# Reading a Nanobody Interface, One Mutation at a Time

The target is a cadmium efflux system accessory protein from Piscirickettsia. The binder is a nanobody, a single antibody domain that grips mainly through three loops, CDR1 to CDR3. Every structure and every binding outcome here comes from computation, not from an experiment.

Target: MITSKKLSKILKAFSDENRRLILWFLQKRELCVCELEQLLPISQPTISNHLRMLSDLDLVDSYKEGRWVIYQKKCNQDALVINILKPIYCAMDLTGQYESQLEKLKIIFKDNLC

Starting nanobody: QVQLQESGGGLVQPGGSLRLSCAASGRTSGAEGLSWFRQAPGKEREFVAVAAWDTDGTFYADSVQGRFTVSRDDAKNTVYLQMNSLKPEDTAVYYCAIYLVSEQGRVRRYWGQGTQVTVSA

Co-folded model of the target and the binder:
Amino acid sequence: MITSKKLSKILKAFSDENRRLILWFLQKRELCVCELEQLLPISQPTISNHLRMLSDLDLVDSYKEGRWVIYQKKCNQDALVINILKPIYCAMDLTGQYESQLEKLKIIFKDNLC
Amino acid sequence: QVQLQESGGGLVQPGGSLRLSCAASGRTSGAEGLSWFRQAPGKEREFVAVAAWDTDGTFYADSVQGRFTVSRDDAKNTVYLQMNSLKPEDTAVYYCAIYLVSEQGRVRRYWGQGTQVTVSA
């Protein structure tokens, strides 16, 4: 059950372009902070803060793989939340504005960075 | 399962050239990228170059930029590493690795067995 207060927080989370991009990349595949730093014009501490906020809203999950913390879209996400957010992701797919970021996603892998 | 086979290694003099091949067989659905790594004796495996699987994106380590080039033959599911102006410090076992992304977004990396490159006077 999504409350009005949680809905407001989710909508505020999407007002920041970098947070929208983080969630949109995670719809494509799992990523660590060092990979996200290569995709975004912001620092690793700032990315980590965004990921903490998104995790607090149950929009992302994480797990450890060796020395990396791997982030992914929330497993078993509430269907109402999916239906609210899916049009946003579809709009981002359709704008064509992020094509260069999608190309980077195909050649940025954590093993290549550290 | 995907399987990778490297070939083309050998002995070459400094300043010489070699072309390595990495042939992918088996299940390649979800492939996003193919990378070359190398490991010299007593050292950690290090990144050399990456090619996007289905587009022209490439990226190179600083140590090989301008000397090494990746290319693809999509008909053969093969990625090449053209190594020019070889130096003794390029001596290593060269490995390819392929990255597959599942429908759930999970990333799996698969390695080949490696091919020896030796650059000596």
């Amino acid at each position: 059950m999504i409350t009005s207060k949680k809905l407001s927080k989710i909508l505020k989370a999407f007002s920041d372009e970098n947070r929208r991009l983080i969630l949109w990349f995670l719809q494509k595949r799992e990523l660590c902070v060092c990979e996200l730093e290569q995709l975004l014009p912001i620092s690793q501490p700032t990315i980590s803060n965004h990921l903490r906020m998104l995790s607090d809203l149950d929009l992302v999950d994480s797990y450890k793989e060796g020395r990396w913390v791997i982030y992914q879209k929330k497993c078993n996400q509430d269907a109402l939340v999916i239906n609210i957010l899916k049009p946003i992701y579809c709009a981002m797919d359709l704008t064509g504005q992020y094509e260069s970021q999608l190309e980077k996603l195909k050649i940025i892998f954590k093993d290549n960075l550290c | 399962q995907v399987q990778l086979q490297e070939s083309g290694g050998g002995l070459v003099q400094p300043g010489g050239s070699l072309r390595l091949s990495c042939a992918a067989s088996g299940r390649t659905s979800g492939a996003e990228g193919l990378s070359w790594f190398r490991q010299a004796p007593g050292k950690e495996r290090e990144f050399v170059a990456v090619a996007a699987w289905d587009t022209d994106g490439t990226f190179y380590a600083d140590s090989v930029q301008g000397r090494f080039t990746v290319s693809r033959d999509d008909a053969k599911n093969t990625v090449y590493l053209q190594m020019n102006s070889l130096k003794p410090e390029d001596t290593a076992v060269y490995y390819c690795a392929i990255y597959l992304v599942s429908e759930q977004g999970r990333v799996r990396r698969y390695w080949g067995q490696g091919t020896q490159v030796t650059v000596s006077a």

Binder residues are numbered straight along the chain, not by an antibody scheme.

In the starting model, the nanobody sits on target residues 103 to 112, plus a patch around R29 and E30. In CDR2, V50 rests on the target's I107, D54 forms a salt bridge with K106, and T55 hydrogen-bonds to E103. In CDR3, Y99 lies against F109, R106 pairs with E30, and R109 pairs with D111. V107 packs on R29 and E30, with a backbone hydrogen bond to E30. S35 in CDR1 hydrogen-bonds to N112, where framework residues F37 and F47 also pack.

Each variant is built on the best design so far and compared with it.

## 1. G to N at position 57

Does the variant with G to N at position 57, in CDR2, still hold onto the target as well as before?

Result: Yes, just as well, by the prediction. The best design so far stays as it was. G57 only grazes the target's I107. N57 packs on it and hydrogen-bonds to the backbone of E103. The polar side chain finds partners, but the added contacts bring no predicted gain.

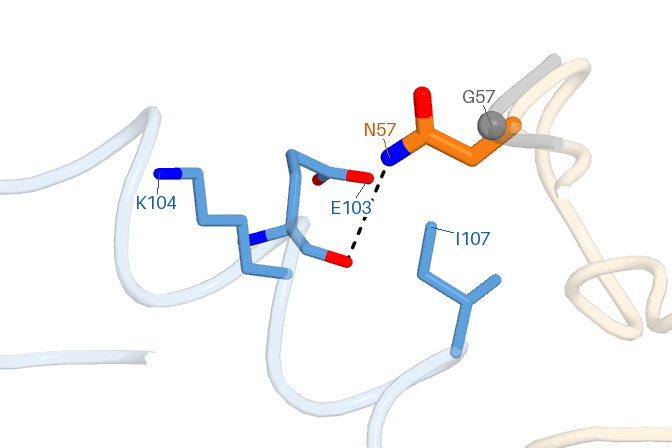
G to N at position 57, near target residues E103, K104 and I107, with the old side chain in gray, the new one in orange and the target in blue. Throughout, dashed lines are the polar contacts of just the one model drawn; a bond that most other predictions lack is treated as absent in the text.

## 2. A to L at position 52

Claim: the variant with A to L at position 52, in CDR2, is a better binder than the best design so far. Agree or disagree?

Result: Disagree; it is predicted to bind far worse, and A52 stays. The alanine lightly touches the target's K106 and I107. With leucine, the model finds no reliable placement on the target. A likely reason is size: the bulkier side chain may not fit here.

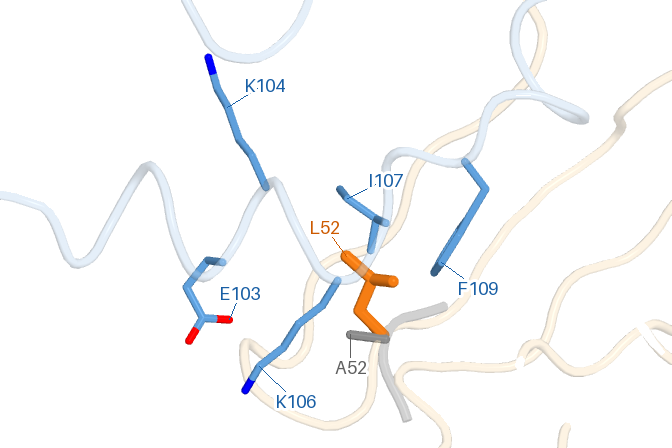
A to L at position 52, laid onto the earlier design's pose, near target residues E103, K104, K106, I107 and F109.

## 3. F to K at position 59

What is the expected effect on binding of F to K at position 59, at the edge of CDR2?

Result: It is expected to diminish binding severely, so F59 stays. F59 makes only slight contact with the target's I107, and the lysine variant has no dependable pose. Swapping an aromatic side chain for a charged one beside a greasy isoleucine is a plausible cause, though so light a contact hardly explains so large a drop.

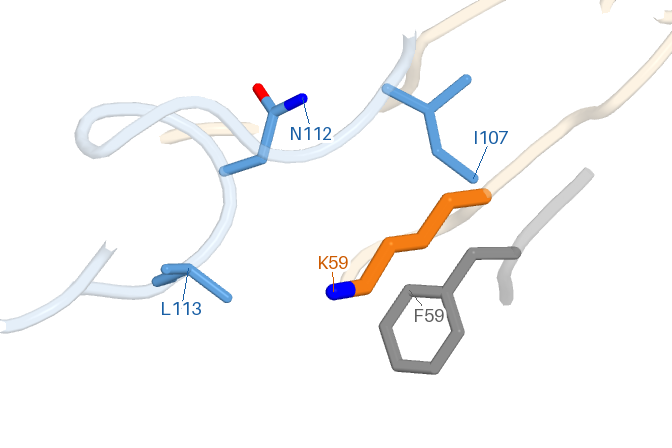
F to K at position 59, near target residues I107, N112 and L113.

## 4. E to L at position 32

What happens to binding of the target when the binder carries E to L at position 32, in CDR1?

Result: Binding probably improves, and L32 is carried forward. E32 only brushes the target's K106 and F109; L32 packs on F109. Leucine probably suits this spot because it offers a greasy surface to an aromatic ring. The predicted gain comes even though S35 loses its hydrogen bond to N112, F37 its packing on D111, and R106 its salt bridge with E30.

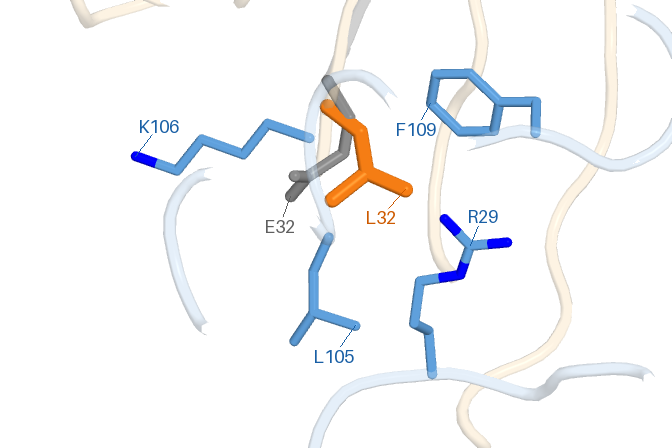
E to L at position 32, near target residues R29, L105, K106 and F109.

## 5. G to S at position 57

Does the variant with G to S at position 57 still hold onto the target as well as before?

Result: Yes, just as well, according to the model; G57 stays for now. Where glycine barely meets I107, S57 packs on it and hydrogen-bonds to the target's E103. The R106 salt bridge with E30 also returns. As with asparagine, a small polar side chain is tolerated here, but its extra contacts do not lift the prediction.

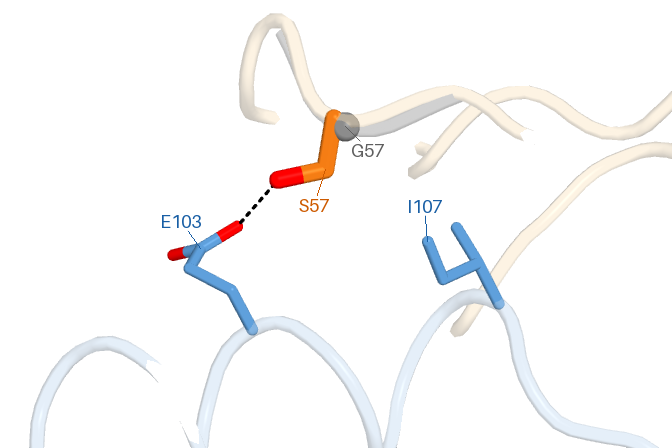
G to S at position 57, near target residues E103 and I107.

## 6. L to F at position 32 and Y to F at position 99

Claim: the variant with L to F at position 32 and Y to F at position 99 (CDR3) is a better binder than the best design so far. Agree or disagree?

Result: Disagree; it is predicted to bind worse, and neither mutation is kept. F32 spreads over the target's R29, L105, K106 and F109, while F99 packs on F109 and D111. R106 regains its salt bridge with E30 but loses a hydrogen bond to Q72, and A52 loses its packing on K106. Most contacts grow, so they do not explain the drop, and the two mutations cannot be separated.

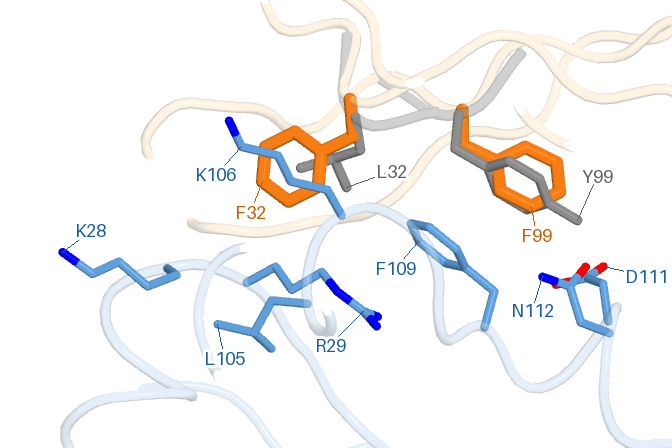
L to F at position 32 and Y to F at position 99, near target residues K28, R29, L105, K106, F109, D111 and N112.

## 7. R to W at position 109

What is the expected effect on binding of R to W at position 109, in CDR3?

Result: It is expected to diminish binding severely, so R109 stays. The arginine packs on the target's D111 and forms a salt bridge with it. W109 packs on F109 instead, the whole pose shifts, and both L32 and Y99 lose their packing on F109. Tryptophan carries no charge to answer D111, which probably contributes to the loss.

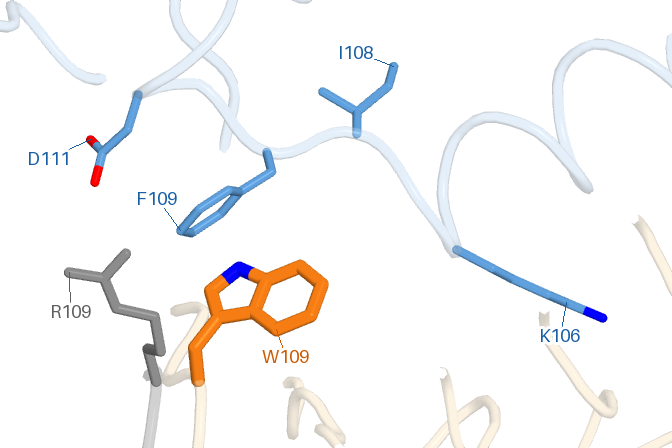
R to W at position 109, near target residues K106, I108, F109 and D111.

## 8. T to S at position 55 and G to S at position 57

What happens to binding of the target when the binder carries T to S at position 55 and G to S at position 57, both in CDR2?

Result: Binding probably improves, and both serines are carried forward. S55 keeps the hydrogen bond to the target's E103 but loses threonine's packing on it. S57 adds its own hydrogen bond to E103 and packs on I107, while Y99 gains a hydrogen bond to D111. Two small polar side chains plausibly suit acidic E103. G to S at position 57 alone left the prediction level, but T to S at position 55 was never tried alone, so the gain belongs to the pair.

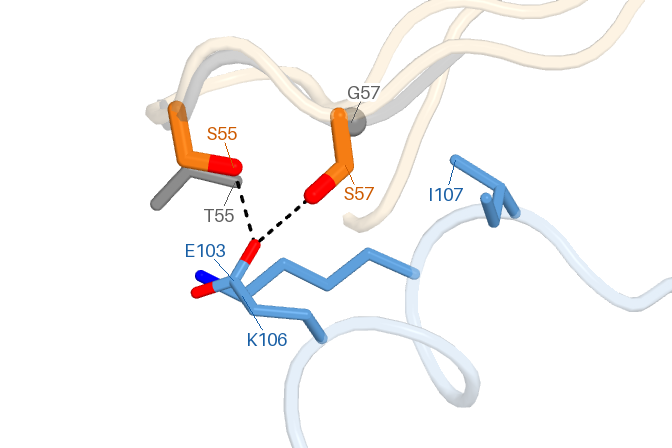
T to S at position 55 and G to S at position 57, near target residues E103, K106 and I107.

## 9. G to D at position 33 and R to D at position 106

Does the variant with G to D at position 33 (CDR1) and R to D at position 106 (CDR3) still hold onto the target as well as before?

Result: No, it is predicted to hold on far less well, and both mutations are dropped. G33 sits lightly by the target's K106 and F109. R106 packs on E30 and Y63 and pairs with E30. The variant has no trustworthy pose. Aspartate at 106 would set negative charge against negative E30, a likely problem, but the share due to position 33 is unknown.

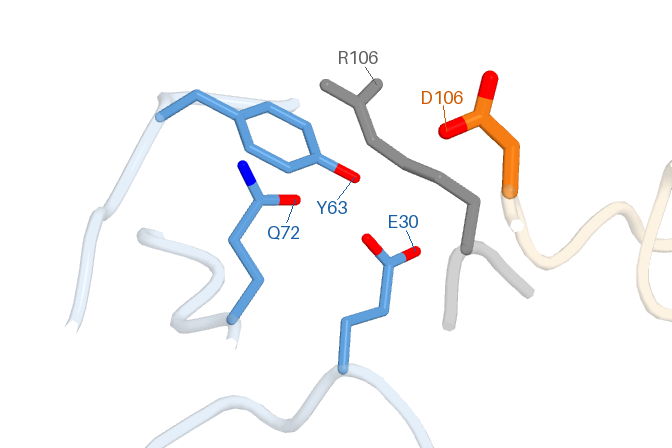
R to D at position 106, laid onto the earlier design's pose, near target residues E30, Y63 and Q72.

## 10. L to I at position 32 and A to S at position 52

Claim: the variant with L to I at position 32 and A to S at position 52 is a better binder than the best design so far. Agree or disagree?

Result: Disagree; it is predicted to bind far worse, and L32 and A52 remain. Before the change, L32 packs on the target's F109 and A52 on K106. Afterwards, no credible placement emerges. Both swaps are modest in size, so the contacts do not explain so steep a fall, nor which mutation matters more.

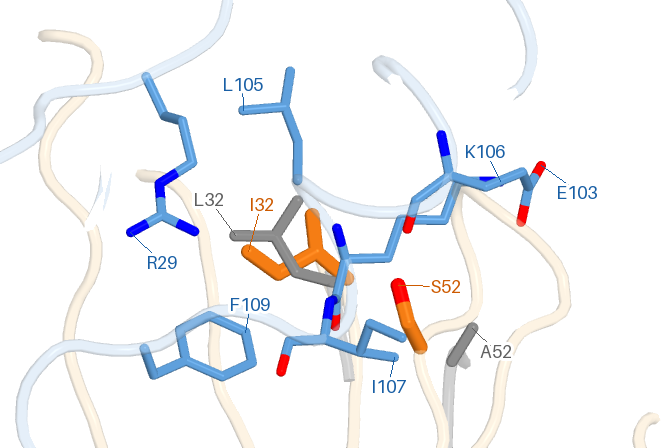
L to I at position 32 and A to S at position 52, laid onto the earlier design's pose, near target residues R29, E103, L105, K106, I107 and F109.

## 11. G to P at position 33 and T to P at position 58

What is the expected effect on binding of G to P at position 33 and T to P at position 58, in CDR1 and CDR2?

Result: Together they are expected to diminish binding severely, and neither is kept. G33 lies lightly against the target's K106 and F109, and T58 against I107. The variant settles into no reliable pose. Proline stiffens the backbone, so the loops themselves may be disturbed, though the two positions cannot be told apart.

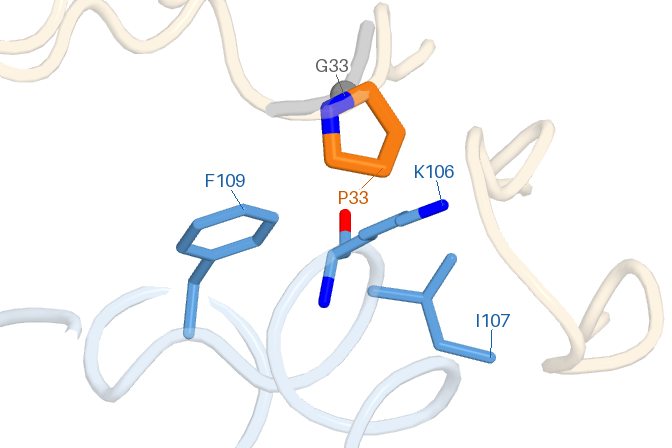
G to P at position 33, laid onto the earlier design's pose, near target residues K106, I107 and F109.

## 12. S to R at position 35 and A to V at position 51

What happens to binding of the target when the binder carries S to R at position 35 (CDR1) and A to V at position 51 (CDR2)?

Result: Binding probably stays level, so the best design so far is unchanged. S35 merely grazes the target's N112. R35 hydrogen-bonds to N112 and to the backbone of I107, and packs on F109. V51 loses alanine's slight touch on I107, and R109 no longer packs on D111. The gains and losses may offset each other.

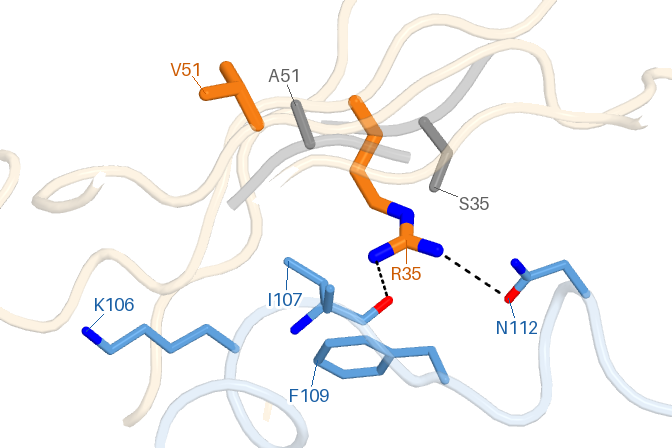
S to R at position 35 and A to V at position 51, near target residues K106, I107, F109 and N112.

## 13. S to L at position 35 and Y to I at position 99

Does the variant with S to L at position 35 and Y to I at position 99 still hold onto the target as well as before?

Result: No, it is predicted to hold on less well, and S35 and Y99 stay. L35 packs on the target's F109, as does I99. But Y99 also hydrogen-bonds to D111, and isoleucine, having no polar group on its side chain, cannot. That loss may matter, though leucine at 35 could share the blame.

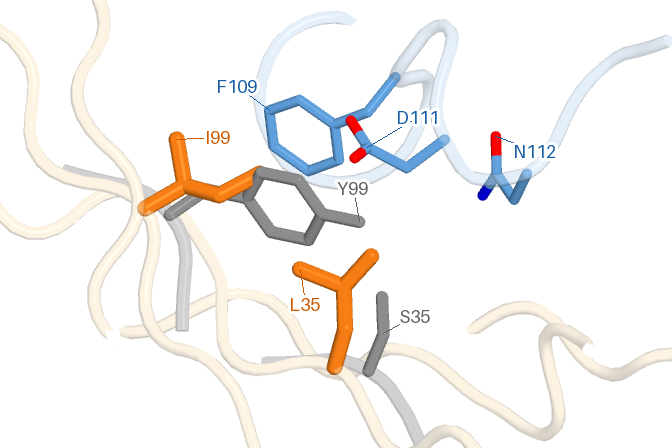
S to L at position 35 and Y to I at position 99, near target residues F109, D111 and N112.

## 14. A to I at position 52

Claim: the variant with A to I at position 52 is a better binder than the best design so far. Agree or disagree?

Result: Disagree; it is predicted to bind far worse, and A52 stays. The alanine packs on the target's K106, while the isoleucine variant finds no convincing pose. As with leucine here, the larger side chain may simply lack room.

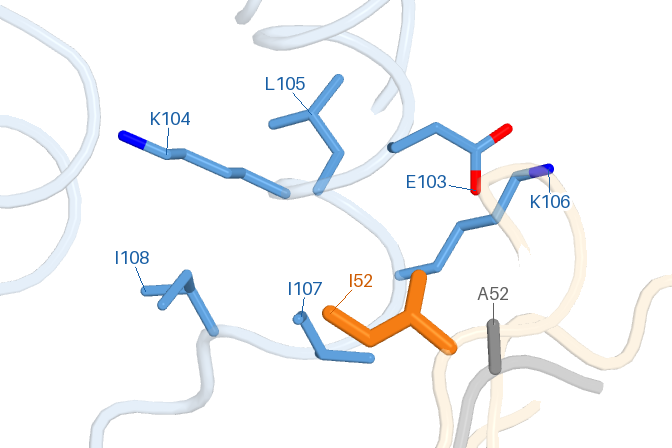
A to I at position 52, laid onto the earlier design's pose, near target residues E103, K104, L105, K106, I107 and I108.

## 15. L to Y at position 32 and V to P at position 107

What is the expected effect on binding of L to Y at position 32 and V to P at position 107, in CDR1 and CDR3?

Result: The pair is expected to diminish binding severely, and neither is kept. Y32 packs on the target's R29, K106 and F109 and hydrogen-bonds to the backbone of K28. V107, however, packs on R29 and E30 and makes a backbone hydrogen bond to E30; P107 loses all of that and packs on F109. Losing this anchor may outweigh what tyrosine gains.

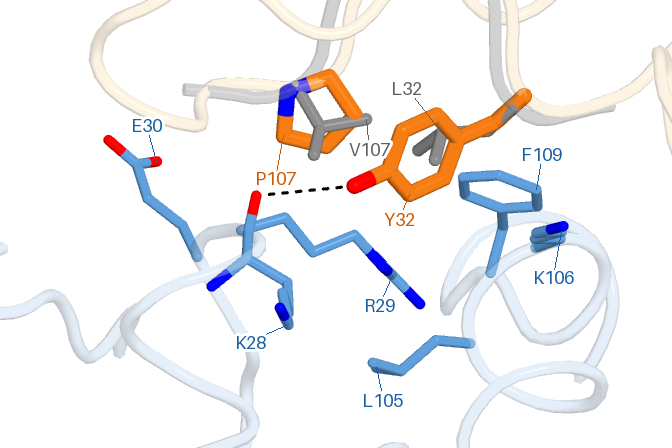
L to Y at position 32 and V to P at position 107, near target residues K28, R29, E30, L105, K106 and F109.

## 16. L to Y at position 32 and R to T at position 106

What happens to binding of the target when the binder carries L to Y at position 32 and R to T at position 106?

Result: Binding probably stays level, so L32 and R106 remain. Y32 trades leucine's packing on F109 for packing on the target's R29, L105 and K106, plus a hydrogen bond to the backbone of K28. T106 hardly meets E30, so the arginine's salt bridge is gone. Tyrosine's new contacts may make up for that loss.

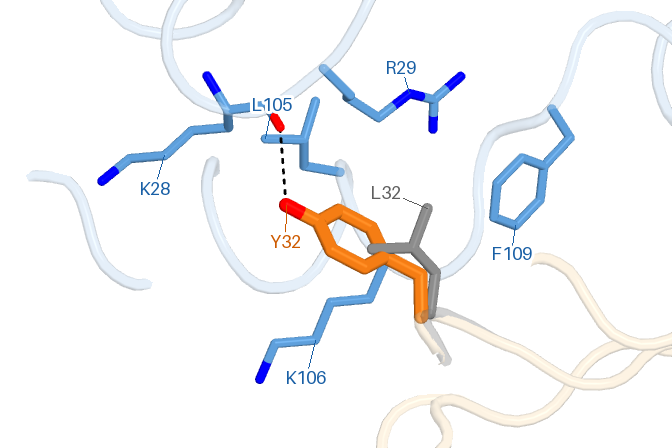
L to Y at position 32, near target residues K28, R29, L105, K106 and F109.

## 17. V to Y at position 50 and S to K at position 57

Does the variant with V to Y at position 50 and S to K at position 57, both in CDR2, still hold onto the target as well as before?

Result: No, it is predicted to hold on far less well, and V50 and S57 stay. V50 packs on the target's I107 and F109; Y50 packs on K106, I107 and I108 and hydrogen-bonds to the backbone of K106. K57 still packs on I107 but loses serine's hydrogen bond to E103. Elsewhere, L32 and Y99 come off F109. Bulky tyrosine may displace these neighbors, but lysine's part is not isolated.

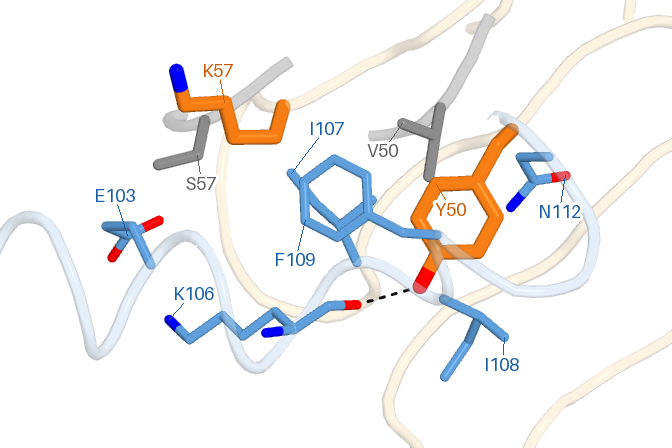
V to Y at position 50 and S to K at position 57, near target residues E103, K106, I107, I108, F109 and N112.

## 18. A to L at position 52, on the current best

Claim: the variant with A to L at position 52, now alongside L32, S55 and S57, is a better binder than the best design so far. Agree or disagree?

Result: Disagree; it is predicted to bind far worse, and A52 stays. Alanine's packing on the target's K106 gives way to a model with no dependable placement. The changed surroundings do not rescue leucine, which again fits the idea that space is short.

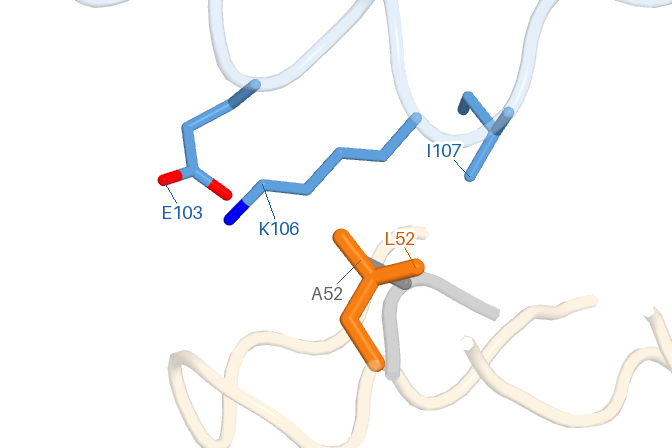
A to L at position 52, near target residues E103, K106 and I107.

## The overall best design

The best design carries E to L at position 32, T to S at position 55 and G to S at position 57. It is predicted to bind far better than the starting nanobody.

Final nanobody: QVQLQESGGGLVQPGGSLRLSCAASGRTSGALGLSWFRQAPGKEREFVAVAAWDSDSTFYADSVQGRFTVSRDDAKNTVYLQMNSLKPEDTAVYYCAIYLVSEQGRVRRYWGQGTQVTVSA

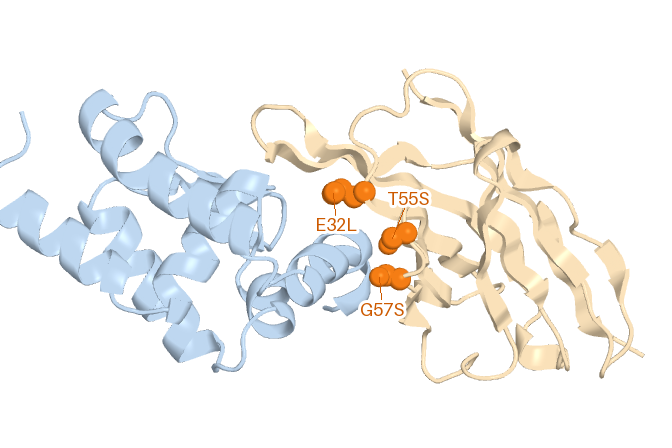
The whole final complex, with the target in pale blue, the binder in pale orange, and the side chains that differ from the start as orange spheres.

## What this target wants from a binder

The predictions favor a greasy side chain at position 32, facing the target's F109. Leucine does best; tyrosine may be workable, since one pair containing it stays level. Position 50 favors compact valine against I107 and F109, though its only alternative was tested alongside another mutation.

Position 52 favors alanine. Leucine and isoleucine each fail alone, so extra bulk is best avoided. Nearby, serines at 55 and 57 suit E103 as a pair, and 57 alone also accepts glycine or asparagine without predicted loss. D54 answers the positive charge of K106 throughout, though no variant tests it.

In CDR3, the predictions favor keeping arginine at 109 to face D111, and tyrosine at 99, which can both pack on F109 and hydrogen-bond to D111. The case for 99 is less certain, because its mutations always came with others. V107 appears to be a useful anchor at E30, with the same caution. Arginine at 106 suits E30 by charge, yet threonine is tolerated in one pair, so its salt bridge looks helpful rather than essential. Aspartate there is a poor bet.

Finally, avoid lysine at 59, and be wary of proline or aspartate at 33, where the evidence comes only from pairs. More contacts do not guarantee a better prediction: several variants here gain them and still stay level or fall behind.